# Side-chain substitutions in a minibinder against acetolactate synthase

A phenylalanine on a β-strand lay at the centre of the binding site on acetolactate synthase from Rhodobacterales. An 89-residue helical minibinder covered this ring and the surface around it. All structures and binding effects described here are model predictions, and experiments might show something different.

Target sequence: MAPAPALYATTAVDAIRTPSGLTVTFHDVVTDAPGLGLAYRFRFVAPDLDPAADYVTTEADLVWLCHAFALPRLAEIGPAPDRIMISLADRPVPFGETAPEAVQFFEAYALQGTECVWQGF

Starting binder sequence: SRAAGKQIIENLEKELENLEEQLANVDEDDKDEIKRLENLILFLEMILAGLRALYAEMGEEDEDIEGRMKFLKKQYYAFALMVAPAGQQ

Computed backbone of the complex, before any changes:
Amino acid sequence: MAPAPALYATTAVDAIRTPSGLTVTFHDVVTDAPGLGLAYRFRFVAPDLDPAADYVTTEADLVWLCHAFALPRLAEIGPAPDRIMISLADRPVPFGETAPEAVQFFEAYALQGTECVWQGF
Amino acid sequence: SRAAGKQIIENLEKELENLEEQLANVDEDDKDEIKRLENLILFLEMILAGLRALYAEMGEEDEDIEGRMKFLKKQYYAFALMVAPAGQQ
Repeated sequence: MAPAPALYATTAVDAIRTPSGLTVTFHDVVTDAPGLGLAYRFRFVAPDLDPAADYVTTEADLVWLCHAFALPRLAEIGPAPDRIMISLADRPVPFGETAPEAVQFFEAYALQGTECVWQGF
Repeated sequence: SRAAGKQIIENLEKELENLEEQLANVDEDDKDEIKRLENLILFLEMILAGLRALYAEMGEEDEDIEGRMKFLKKQYYAFALMVAPAGQQ
């Protein structure tokens, strides 16, 4: 039996250290059906995430997660996506919920070749 | 600049009105869309509250506060993309 499609990088527990020193764990990836603009949503949990963190630091961690975590794992998930999205939260949050008590940050990138490129909004 | 910060708030206030109108017109049986719109409205209200607090402390040429306001604007649009399935806007 081939390894389960957990090849879509659902391995929990392996801590990641971001450039700012934040400890982050991968939570899951949420994918859409192809044909209308494919997006892969990589969601991470960082219990020590600070709501008052400097935004430049937060932006650097988000783009780093796109490059260091998401890009190397795209081939295991499926077709090349149009967008890669990163979410970072201090606790697990059900997908699509605002969760006003959680600290959350989000970023969306276009995949251009081998780079995560900010969408410019 | 302070003018740029004001423009950010005004644009997002218009977006909030648009979302509220969409929610008012959504089919009551489309529970997923209702939930999506309700989450978007709640998130945008949180963002606007933060923007208004920053703007209240903003000087005329306050690059730090302007950057923080632009970051909050980005958080709204990134969240909106995050919760929208591909091909639905």

The central phenylalanine was target F106. Binder helix 3 ran across it, between target Y55 on one side and R41 on the other, while helix 2 lay against the target loop from G96 to P100. Each candidate was made from the current lead, initially the starting design, and compared with it.

## Helix 3 and the C-terminal tail

The first candidate combined F to R at position 79 with L to F at position 81, and ranked far below the current lead for predicted binding. Binder F79 had rested against target F106, and L81 against M85 and F121. The candidate had no reliable modelled pose. Either a charge in place of a ring or added bulk at position 81 could have disturbed this nonpolar patch.

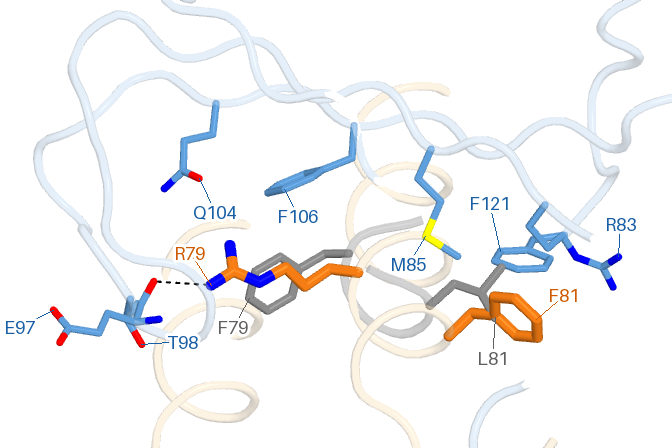
F to R at position 79 and L to F at position 81 are shown near target M85, F106 and F121, with old side chains gray, new ones orange and target residues blue. These views use one predicted model apiece and draw its polar contacts as dashes; some don't hold up in repeat predictions, and the text doesn't count them.

With K to E at position 14 and G to A at position 87, predicted target engagement improved. Position 14, in helix 1, made no lasting target contact as either residue. In the tail, A87 grazed target L36, whereas glycine had made no steady contact. So small a change did not clearly explain the gain. Both substitutions entered the current lead.

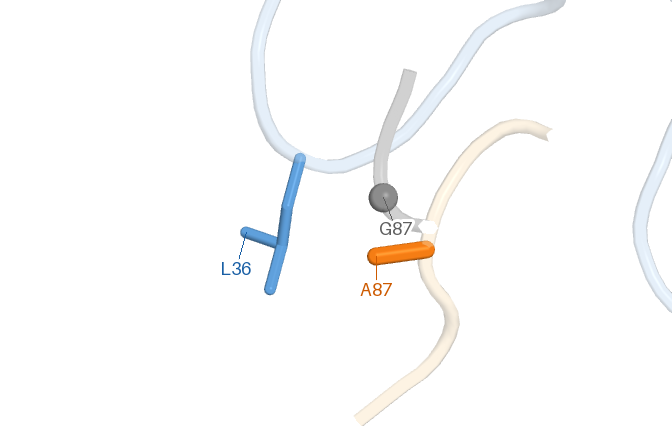
G to A at position 87 is shown beside target L36.

The predicted effect of A to R at position 4 with K to R at position 74 was neutral. Position 4 stayed clear of the target. Like the lysine, R74 formed salt bridges to target E59 and E107 and lay against W118 and F121, suggesting that either long, positive side chain suited this site. Binder L81 exchanged its contact with F121 for one with R83. Neither substitution was kept.

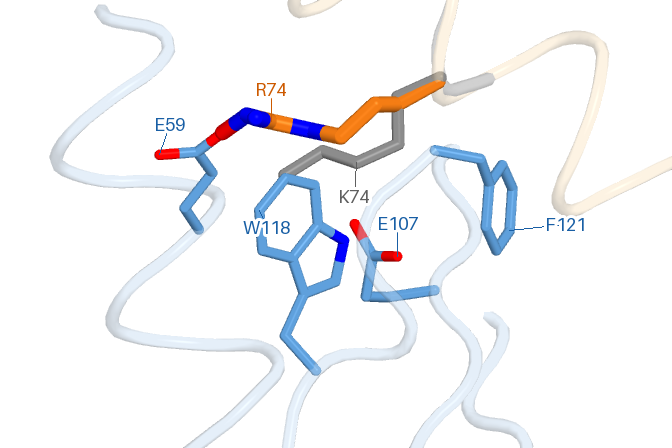
K to R at position 74 is shown with target E59, E107, W118 and F121.

## Helix 2 and the loop around target T98

A candidate carrying N to S at position 39 and A to Y at position 84 was predicted to associate less readily than the current lead. Binder N39 had lain against target E97 and hydrogen-bonded to both the backbone and side chain of T98. Serine retained only the bond from its own backbone, probably because it was too short for the rest. Y84 found no steady partner, and a new contact between binder F79 and target T98 did not offset the loss.

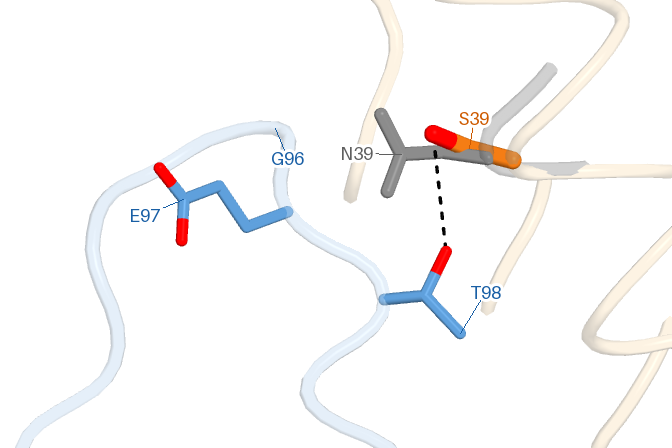
N to S at position 39 is shown with target G96, E97 and T98.

Against the same lead, N to Y at position 39 with A to F at position 86 ranked far lower for predicted binding. Tyrosine leaned on target G96 and E97 but made no hydrogen bond to T98. Binder F86 only brushed D32 and P34, much as alanine had brushed A33, and binder K74 lost contact with F121. The missing hydrogen bonds were a plausible cause, although the tail substitution could have contributed.

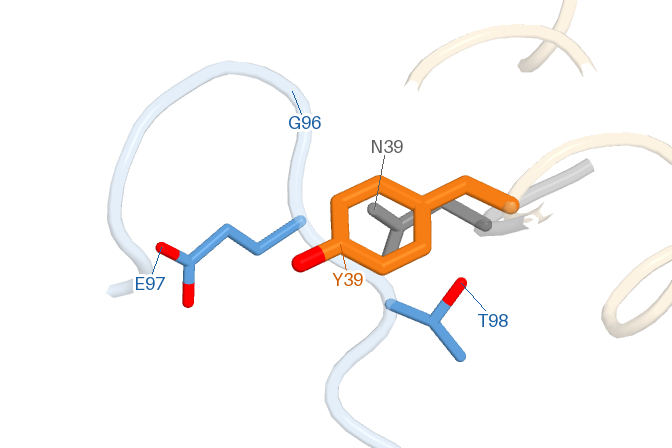
N to Y at position 39 is shown beside target G96, E97 and T98.

## The strand surface and its flanking sites

Modelled engagement fell sharply with M to A at position 82 and P to H at position 85. Binder M82 had reached across target R41, M85, S87 and F106, with its backbone hydrogen-bonded to R41, while binder P85 had no steady contact. No dependable pose emerged. Alanine would presumably leave that space unfilled, and removing proline might also have loosened the tail.

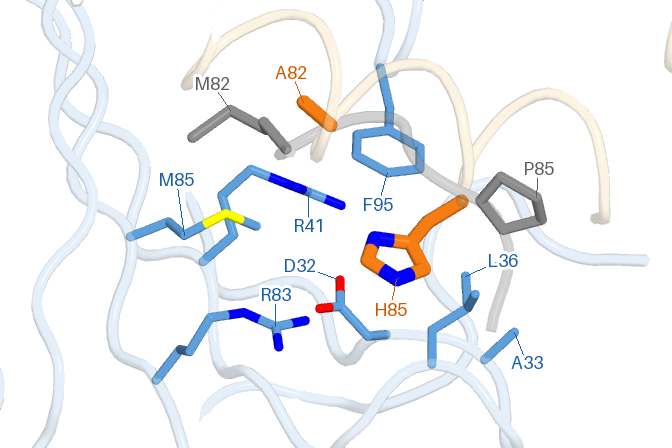
M to A at position 82 and P to H at position 85 are shown near target R41, M85 and F95.

L to K at position 42 with K to R at position 74 had essentially no effect on predicted binding. Binder L42 had touched target T98 and P100, and lysine kept the T98 contact, plausibly through the hydrocarbon part of its side chain. R74 again preserved the salt bridges to E59 and E107. The current lead was retained.

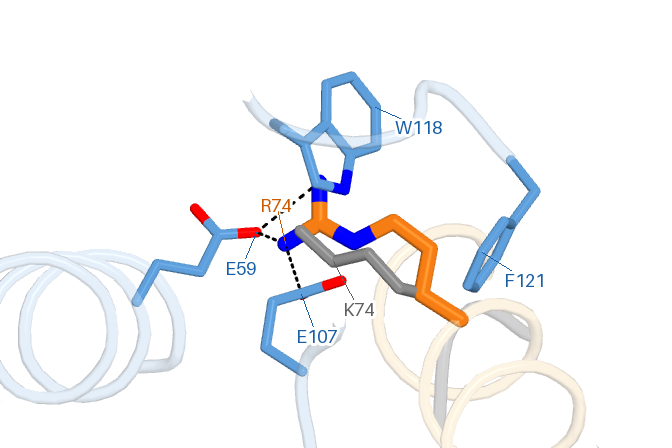
K to R at position 74 is shown among target E59, E107, W118 and F121.

The variant with R to K at position 68 and M to Y at position 82 was expected to associate more readily than the current lead. Binder K68 lay against target Y55, as arginine had. Y82 kept the methionine's contacts and also reached R43 and F95. In the tail, A84 gained a backbone hydrogen bond to R41, and A86 settled against D32 and L36. A broad ring filling the strand surface was the likelier explanation, though it was not tested alone. Both substitutions were carried forward.

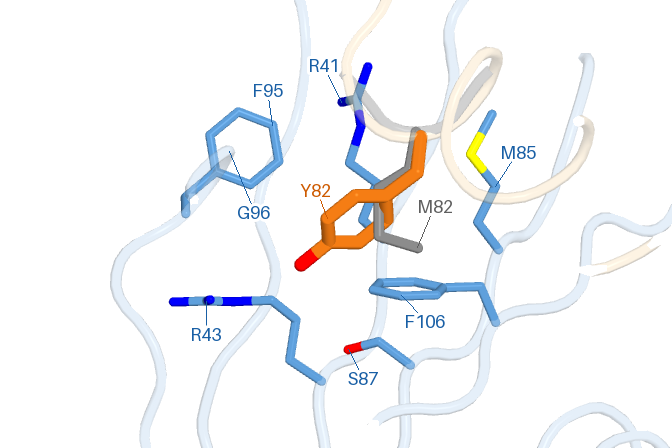
M to Y at position 82 is shown with target R41, R43, M85, S87, F95 and F106.

Benchmarked against this new lead, F to L at position 43 with F to S at position 79 ranked much lower for predicted binding. Both binder rings had pressed on target F106, and F43 had also touched T98. The candidate's placement was uncertain, perhaps because the smaller side chains dismantled the aromatic cluster around F106.

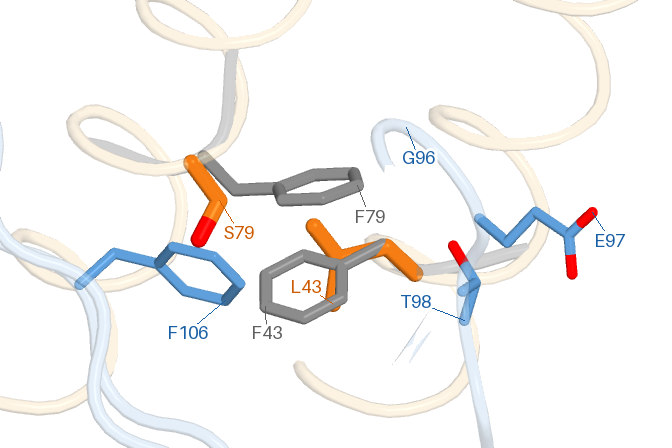
F to L at position 43 and F to S at position 79 are shown near target T98 and F106, with the variant overlaid on the earlier design's pose.

## The target helix bearing Y55

F to T at position 71, made alone, greatly reduced predicted engagement. Binder F71 had spanned target Y55, T58, E59 and F105, where a helix met a strand. With threonine, no convincing pose was found. A short, polar side chain probably could not cover the surface that the flat ring had buried.

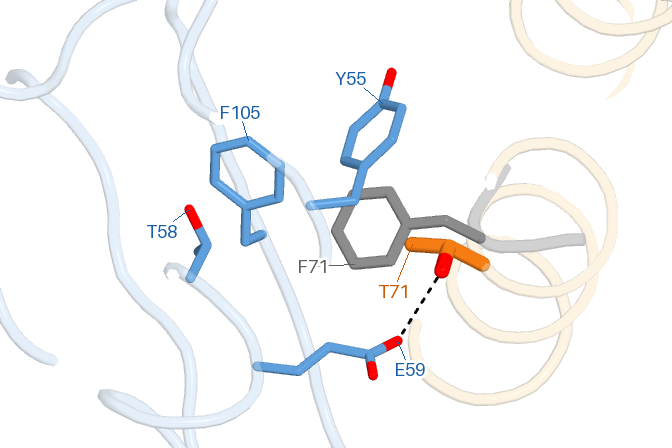
F to T at position 71 is shown with target Y55, T58, E59 and F105.

The effect of E to K at position 57 on computed binding was positive. Neither residue at this helix 2 position made steady contact with the target, but binder D64 gained a hydrogen bond to target Y55. The benefit therefore appeared indirect, possibly arising from altered charge or a shift in the loop carrying D64. K57 joined the current lead.

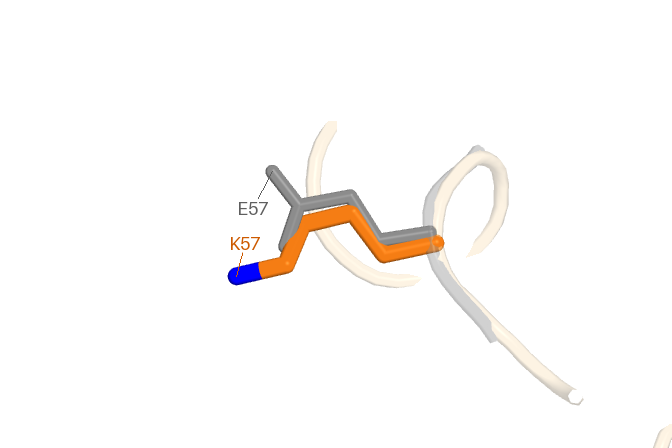
E to K at position 57 is shown, with no target residue near enough to be drawn.

## Along helix 3 and its neighbours

With L to F at position 81 and A to V at position 86, the binder was predicted to associate far less readily. F81 touched target L36 instead of the leucine's partners, M85 and F121. Binder A86 had by then nestled against D32, G37 and L38, and valine held none of these contacts. Both larger side chains seemed to fit poorly, but their effects could not be separated.

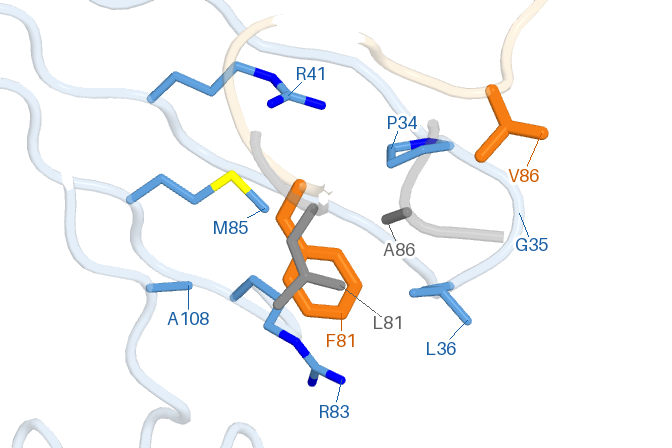
L to F at position 81 and A to V at position 86 are shown near target L36, R41 and M85.

F to M at position 71 with F to Y at position 79 also ranked far beneath the current lead for predicted binding. No reliable pose remained in which to assess the former contacts of F71 around target Y55 or of F79 with F106. Methionine, like threonine, lacked a flat ring, and the tyrosine hydroxyl may have been hard to accommodate.

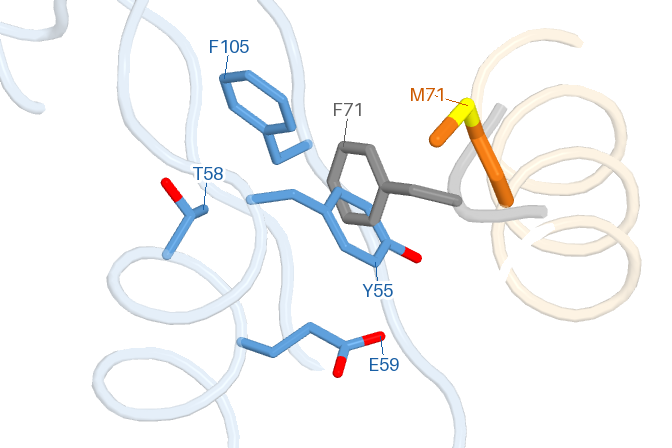
F to M at position 71 is shown with target Y55, T58, E59 and F105.

Expected engagement dropped steeply with K to Y at position 74 and F to D at position 79, and the binding mode was unresolved. Tyrosine could not reproduce the lysine's salt bridges to target E59 and E107, while aspartate replaced a ring beside F106 with a negative charge. Either change could have accounted for the decline.

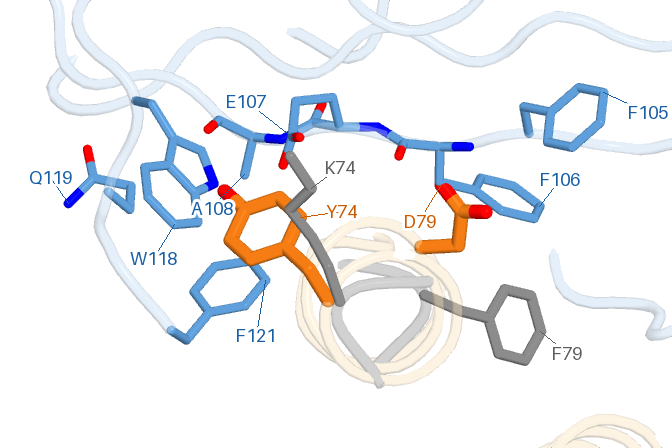
K to Y at position 74 and F to D at position 79 are shown near target F106, E107, W118 and F121, with the variant overlaid on the earlier design's pose.

Q to E at position 75 with Q to L at position 89 had a strongly negative predicted effect. Binder Q75 had lain against target F105 and hydrogen-bonded to the F106 backbone, whereas Q89 only skimmed R41, R83 and M85. The candidate could not be placed with confidence. Glutamate lacks the amide's hydrogen-bond donor, which made position 75 the more likely, though unproven, cause.

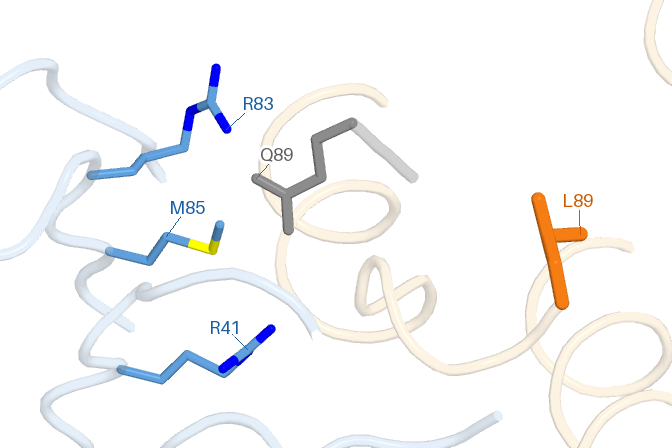
Q to L at position 89 is shown near target R41, R83 and M85, with the variant overlaid on the earlier design's pose.

A candidate with N to L at position 39 and Y to V at position 77 was modelled to associate much less readily, and gave no trustworthy pose. Leucine resembles asparagine in size but could not supply its side-chain hydrogen bond to the target T98 backbone. Valine probably also gave up the contact that binder Y77 had made with F121.

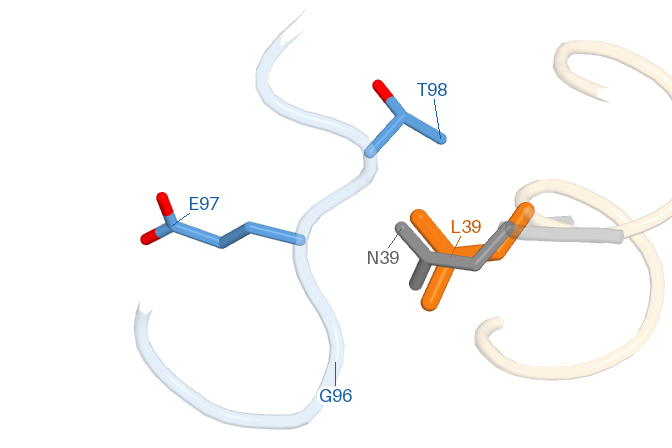
N to L at position 39 is shown with target G96, E97 and T98.

## The interface as a whole

The best design carried K to E at position 14, E to K at position 57, R to K at position 68, M to Y at position 82 and G to A at position 87. Its predicted binding was far better than that of the starting design, and its interface was modelled with confidence.

Final binder sequence: SRAAGKQIIENLEEELENLEEQLANVDEDDKDEIKRLENLILFLEMILAGLRALYAKMGEEDEDIEGKMKFLKKQYYAFALYVAPAAQQ

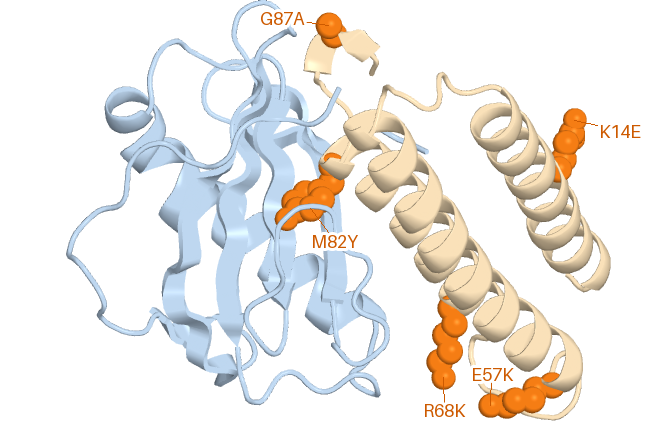
The final complex is shown with the target pale blue, the binder pale orange and side chains that differ from the start as orange spheres.

The predictions favored an aromatic core, with binder F71 beside target Y55 and F105, F43 and F79 around F106, and Y82 across the strands near R41. Of these, only F71 was tested alone. They also favored amides at positions 39 and 75 to hydrogen-bond with the target backbone, and lysine or arginine at position 74 between target E59 and E107. Leucine at position 81 and alanine at position 86 suited their sites, while position 42 tolerated lysine. The changes to avoid, judging mostly from paired substitutions, were shrinking the core side chains, adding polarity or charge at position 79, replacing the amides, removing the charge at position 74, and adding bulk at positions 81 or 86.